# A nanobody against a Cohaesibacter antitoxin-domain protein

The starting design was a 119-residue nanobody (VHH) directed at the Antitoxin Xre/MbcA/ParS-like toxin-binding domain-containing protein from Cohaesibacter. All structures and outcomes described here were computed, and none was measured in an experiment.

Target sequence: MQRDYPTMSTHFDSNNQIISARAFAKRLGITQTELALLTGVDRQSFYRQSGLRKLNEAVRPLMSILNLASEMTGSDQRAALWFKHQPIPGWAGKTAFDLVLERKSDRVLDYLKSVQSGVYS

Starting design: QVQLVESGGGMVQPGGSLRLSCAASGFTFSSKAMSWVRRAPGKGPEWVSYISKDLNFKLYADSVKGRFTISRDNAKNTLYLQMNSLKPEDTALYYCARVKDGTDDPDYWGQGTQVTVSS

Predicted structure:
Amino acid sequence: MQRDYPTMSTHFDSNNQIISARAFAKRLGITQTELALLTGVDRQSFYRQSGLRKLNEAVRPLMSILNLASEMTGSDQRAALWFKHQPIPGWAGKTAFDLVLERKSDRVLDYLKSVQSGVYS
Amino acid sequence: QVQLVESGGGMVQPGGSLRLSCAASGFTFSSKAMSWVRRAPGKGPEWVSYISKDLNFKLYADSVKGRFTISRDNAKNTLYLQMNSLKPEDTALYYCARVKDGTDDPDYWGQGTQVTVSS
């Protein structure tokens, strides 16, 4: 059986600080421009300490989504694929990525929590 | 005692279809991700497909994408693999596998069901 190696130490845990926006975006399978759009943090500021602090504050809802999705899909890598590519039921084909871009991360979190509780399947 | 029992294998012509089933018992089926793994004659195991415990998240090996569909019925404790457009290279012993939490590795698998695709 082919084995994926364990995900990197930067698990989608809200207590882990992002040190490199580039590395974080790569692990999520998105561009730094997409990360800027998802978080509302200017892409050019990712290279400054103040920009990284803003990024770490802004990613908290995203990290909560990804942490739950990692548990539910089976890995950080699978959570990233789910986040970008899998439509969420009831949202007209939109993915979690699309909803976070629309500033509806709370709706994604509600959905995930509902699935955990057995309301959705 | 964890048990996984595969069925539905057989002989089929190229281009044909088969549906594999896996009856699970001895654990909470809905709490575990599941996979299909196959072993062709003279070859090592090859991962085929994965389905998560939640969110209906599915993955496929490139060699089977578009032809195979994994599904699960948690109420029946059953995993399925629908195999369409079968090719001779799909000939293998197919195993239902339970995935160890946080990994891609199986921790239990069944005895397998034989699929033979020949003209």
């Amino acid at each position: 059986m082919q084995r994926d190696y364990p995900t990197m130490s930067t698990h989608f845990d809200s207590n882990n600080q992002i040190i490199s926006a580039r590395a974080f975006a790569k692990r999520l399978g998105i561009t730094q421009t997409e990360l800027a759009l998802l978080t509302g943090v200017d892409r050019q500021s990712f290279y400054r300490q103040s920009g990284l602090r803003k990024l770490n504050e802004a990613v908290r809802p995203l990290m909560s989504i990804l942490n739950l999705a990692s548990e539910m899909t089976g890995s950080d890598q699978r959570a990233a694929l789910w986040f970008k590519h899998q439509p969420i039921p009831g949202w007209a084909g939109k993915t979690a990525f699309d909803l976070v871009l629309e500033r509806k991360s709370d709706r994604v979190l509600d959905y995930l929590k509902s699935v955990q509780s057995g309301v959705y399947s | 005692q964890v048990q996984l029992v595969e069925s539905g294998g057989g002989m089929v012509q190229p281009g044909g279809s088969l549906r594999l089933s896996c009856a699970a018992s001895g654990f909470t089926f809905s709490s575990k991700a599941m996979s299909w793994v196959r072993r062709a004659p003279g070859k090592g195991p090859e991962w085929v497909s994965y389905i998560s415990k939640d969110l209906n998240f599915k993955l496929y090996a490139d060699s089977v994408k578009g032809r195979f569909t994994i599904s699960r019925d948690n109420a029946k404790n059953t995993l399925y693999l629908q195999m369409n457009s079968l090719k001779p290279e799909d000939t293998a012993l197919y195993y239902c596998a339970r995935v160890k939490d946080g990994t891609d590795d199986p921790d239990y698998w069944g005895q397998g069901t034989q699929v033979t695709v020949s003209s």

Residues are numbered sequentially along each chain, not by an antibody scheme.

The binder met the target mainly through CDR2. Its L55 lay among target M72, W82, Y111, L112 and V115, with a backbone hydrogen bond to Q86. Binder F57 rested against target T73, R78, L81 and W82. Nearby, binder S52 touched target T73, and binder D54 touched target M72 and V115. Binder Y50 hydrogen-bonded to the target's T73 backbone and, like binder L59, leaned on target R78.

In CDR3, D104 and D105 formed salt bridges with target R78 and R3, respectively, while framework P45 touched target M1. This design served as the first lead.

## 1. D104->R

The CDR3 mutation D104->R gave a large predicted loss. The aspartate had paired with target R78, and the candidate could not be placed on the target with confidence. Reversing the charge probably replaced an attraction with repulsion between arginines.

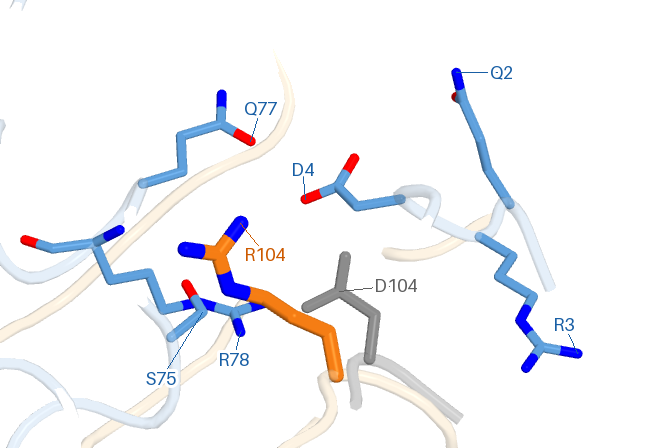
D104->R laid onto the earlier pose near target R3 and R78, with the old side chain gray, the new one orange and target residues blue. In every panel, a dashed line is a polar contact in that particular model; the discussion ignores those that don't recur across predictions.

## 2. K32->Y and P106->F

Combining K32->Y in CDR1 with P106->F in CDR3 produced a predicted loss. Neither original residue had a steady target contact, and no reliable pose emerged for the candidate. The contacts therefore did not explain the result, and neither mutation could be blamed individually.

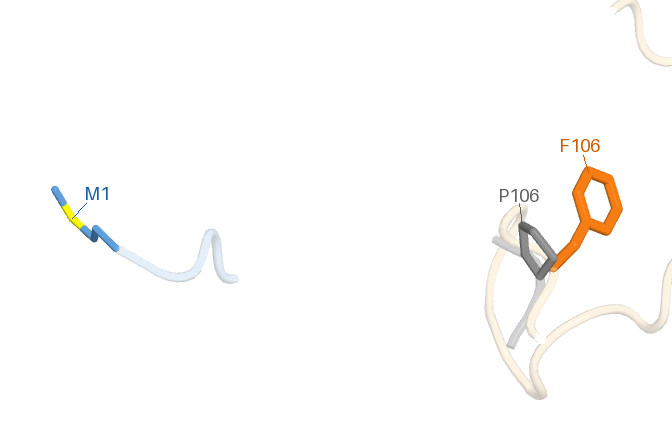
P106->F, shown with target M1.

## 3. D104->N and D105->N

A predicted loss followed the CDR3 mutations D104->N and D105->N. The aspartates had formed salt bridges with target R78 and R3, while the placement of their replacements was uncertain. Asparagine keeps roughly the shape of aspartate but lacks its charge, which suggested that negative charge mattered at one or both positions.

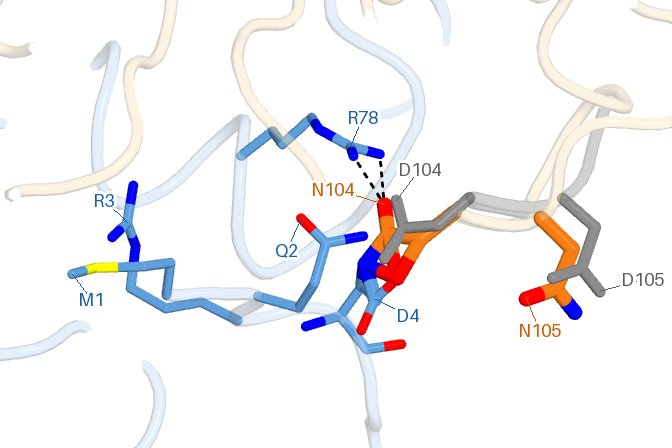
D104->N and D105->N, with target residues including R3 and R78.

## 4. D54->L

In CDR2, D54->L led to a predicted loss. The aspartate had lain against target M72 and V115, nonpolar neighbours that might be expected to suit leucine. Without a dependable pose for the candidate, the contacts offered no explanation for the loss in this background.

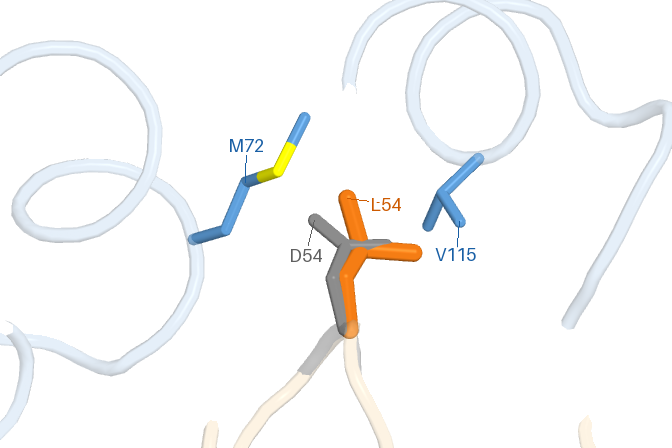
D54->L, shown with target M72 and V115.

## 5. F57->L and L59->Q

Together, the CDR2 mutations F57->L and L59->Q caused a large predicted loss. Binder F57 had covered target T73, R78, L81 and W82, and binder L59 had also met R78. The new contacts could not be assigned. Removing an aromatic ring while making its neighbour polar plausibly eroded this packing, although the candidate did not separate the two effects.

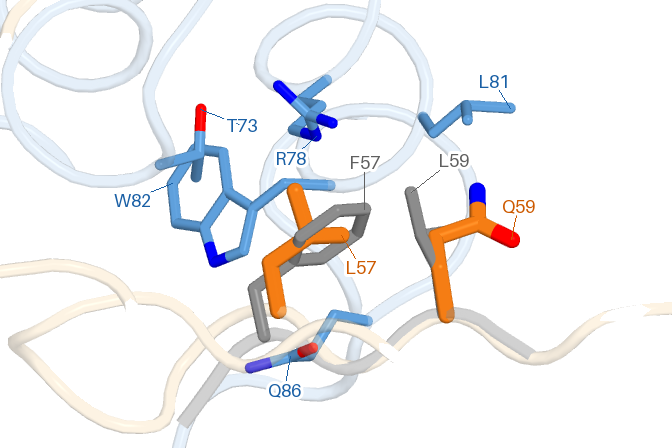
F57->L and L59->Q laid onto the earlier pose, with target T73, R78, L81, W82 and Q86.

## 6. L59->R

The candidate carrying L59->R showed a predicted loss. This CDR2 leucine had rested against target R78, and the mutant had no well-defined pose. Leucine can lie alongside an arginine without electrostatic cost, whereas a second positive charge was probably unwelcome there.

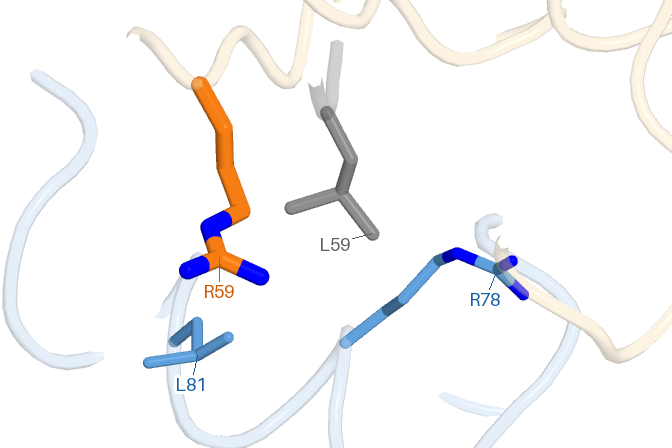
L59->R, shown with target R78 and L81.

## 7. F57->L

On its own, F57->L gave a predicted loss. The model could not settle where the candidate sat, but leucine probably covered target T73, R78, L81 and W82 less well than the broad, flat ring had. The loss was smaller than in candidate 5, implying that L59->Q had added to the damage there.

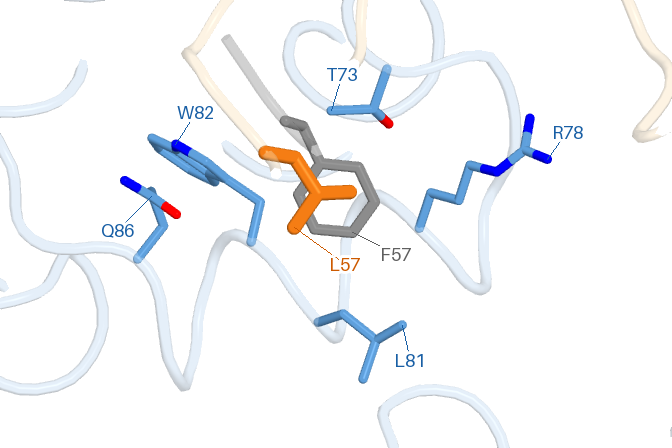
F57->L, shown with target T73, R78, L81, W82 and Q86.

## 8. Y50->S

With Y50->S in CDR2, the predicted loss was large. Tyrosine had both hydrogen-bonded to the backbone of target T73 and lain against target R78. No trustworthy pose was found for the mutant. Serine retains a hydroxyl, but it was probably too short to reach the same backbone, and it had no ring to offer the arginine.

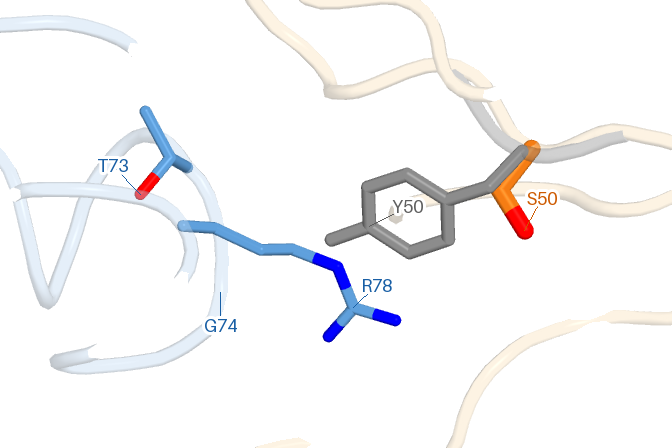
Y50->S laid onto the earlier pose, with target T73, G74 and R78.

## 9. A33->H

The CDR1 mutation A33->H gave a large predicted gain. Alanine had made no lasting contact, whereas histidine reached target T73 and G74, where a helix gives way to a loop. Its compact, polar ring apparently filled space that a methyl group had left open. This candidate replaced the starting design as the current lead.

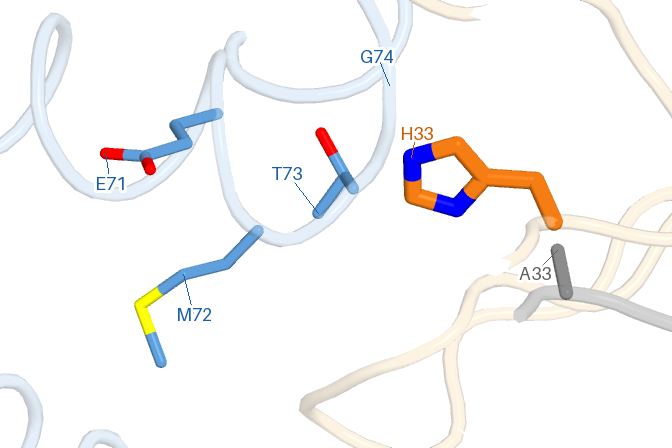
A33->H, shown with target E71, M72, T73 and G74.

## 10. S52->A

A predicted gain came from S52->A in CDR2. Both serine and alanine sat against target T73, so the contacts alone did not explain the difference. One possibility was that the serine hydroxyl had been buried without a good hydrogen-bond partner, a cost that alanine avoids. The current lead now carried H33 and A52.

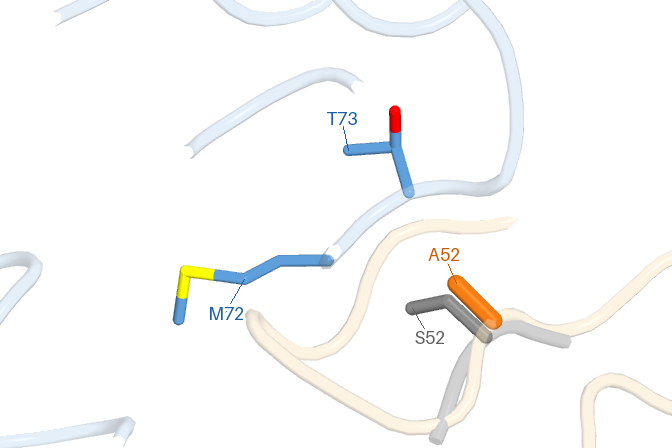
S52->A, shown with target M72 and T73.

## 11. H33->Y and P106->L

Pairing H33->Y in CDR1 with P106->L in CDR3 produced a large predicted loss. Histidine had fitted against target T73 and G74, the proline had no steady partner, and the candidate's pose was unresolved. Tyrosine may have been too bulky, or losing proline may have altered CDR3. Neither mutation was kept.

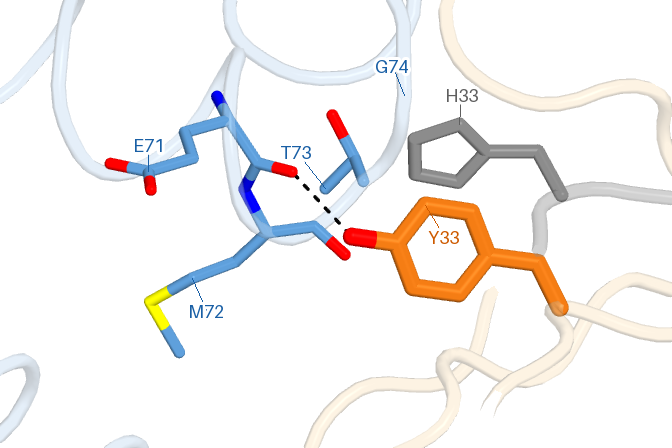
H33->Y, shown with target E71, M72, T73 and G74.

## 12. A97->S

The mutation A97->S left predicted binding essentially unchanged. At this position, at the base of CDR3, neither alanine nor serine made a persistent target contact. That was consistent with a small substitution away from the interface, and the current lead retained A97.

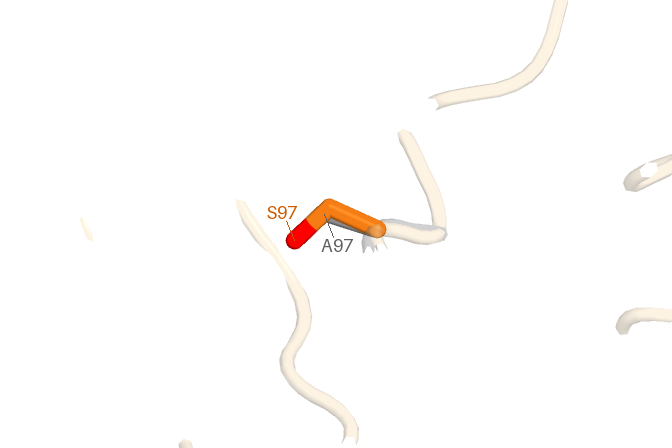
A97->S, with the old binder laid onto the new pose and no target residue close enough to be drawn.

## 13. H33->Y and K53->R

A large predicted loss followed H33->Y combined with the CDR2 mutation K53->R. Binder H33 had lain against target T73 and G74, while binder K53 had only grazed target E71 and M72. The replacements could not be positioned reliably. Because candidate 11 shared H33->Y, suspicion fell on the tyrosine, although it was never tested alone. The current lead stood.

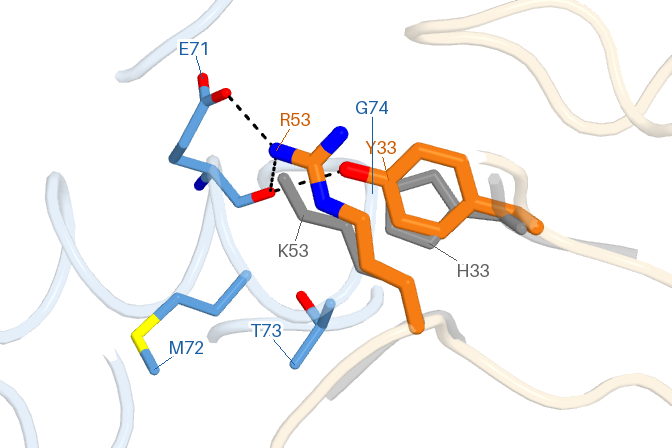
H33->Y and K53->R, shown with target E71, M72, T73 and G74.

## 14. D54->L and T103->S

Together, D54->L in CDR2 and T103->S in CDR3 brought a predicted gain. In the current lead, D54 had touched target M72 and shared a backbone-to-backbone hydrogen bond with it. Leucine preserved both interactions and also reached target V115. Binder position 103 only brushed target R78, before and after. The pose shifted, and binder K53 came to rest against target E71.

Leucine plausibly suited the nonpolar patch, yet D54->L alone had given a predicted loss in candidate 4. The difference could have come from H33 and A52, from T103->S, or from their combination. Both new mutations were carried forward.

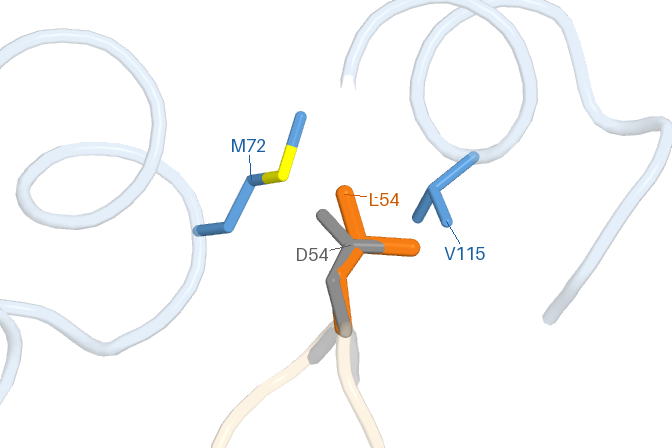
D54->L, shown with target M72 and V115.

## 15. L55->G

For L55->G in CDR2, the outcome was a large predicted loss. Leucine had nestled among target A69, M72, W82, Y111, L112 and V115, with its backbone hydrogen-bonded to target Q86. The candidate had no convincing pose and was set aside. Glycine presumably left this hydrophobic pocket empty and may also have loosened the loop.

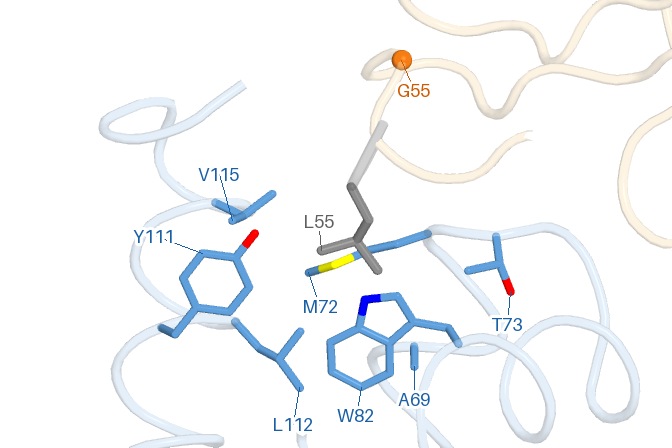
L55->G laid onto the earlier pose, with target residues including M72, W82, Y111, L112 and V115.

## 16. H33->S

In CDR1, H33->S resulted in a predicted loss. Where histidine had pressed against target T73 and G74, serine made only glancing contact with T73, and the pose shifted. Like the original alanine, it seemed too short to fill the space, so H33 was retained.

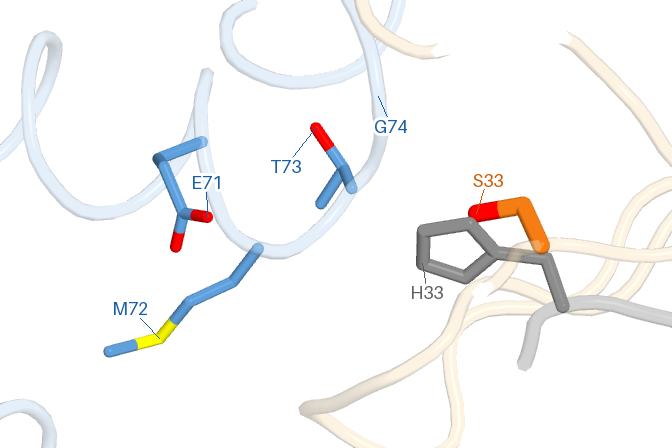
H33->S, shown with target E71, M72, T73 and G74.

## The resulting design

Candidate 14 was the best overall, carrying A33->H, S52->A, D54->L and T103->S. It showed a large predicted gain over the start, and its confidently modelled interface included a salt bridge between binder K53 and target E71.

Final design: QVQLVESGGGMVQPGGSLRLSCAASGFTFSSKHMSWVRRAPGKGPEWVSYIAKLLNFKLYADSVKGRFTISRDNAKNTLYLQMNSLKPEDTALYYCARVKDGSDDPDYWGQGTQVTVSS

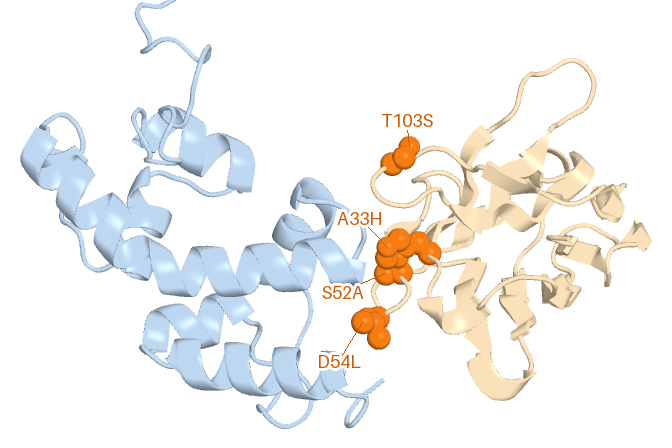
The whole final complex, with the target pale blue, the binder pale orange and side chains that differ from the start as orange spheres.

## What this target wants from a binder

The predictions favored an interface built around CDR2. Binder L55 filled the hydrophobic pocket, F57 laid an aromatic ring against target L81 and W82, and Y50 spanned the target's T73 backbone and R78. Smaller side chains at each of these binder positions brought predicted losses.

Around target R78, the predictions favored an acidic residue at binder position 104 and a nonpolar leucine at 59. They argued against arginine at either position, and against neutralizing binder D104 and D105 together.

Near target T73, fit appeared to matter. Alanine was preferred to serine at binder position 52, and histidine to alanine or serine at 33, where tyrosine was suspect. Leucine at binder position 54 was favored only in the company of H33, A52 and S103, so its predicted benefit should not be assumed in another background.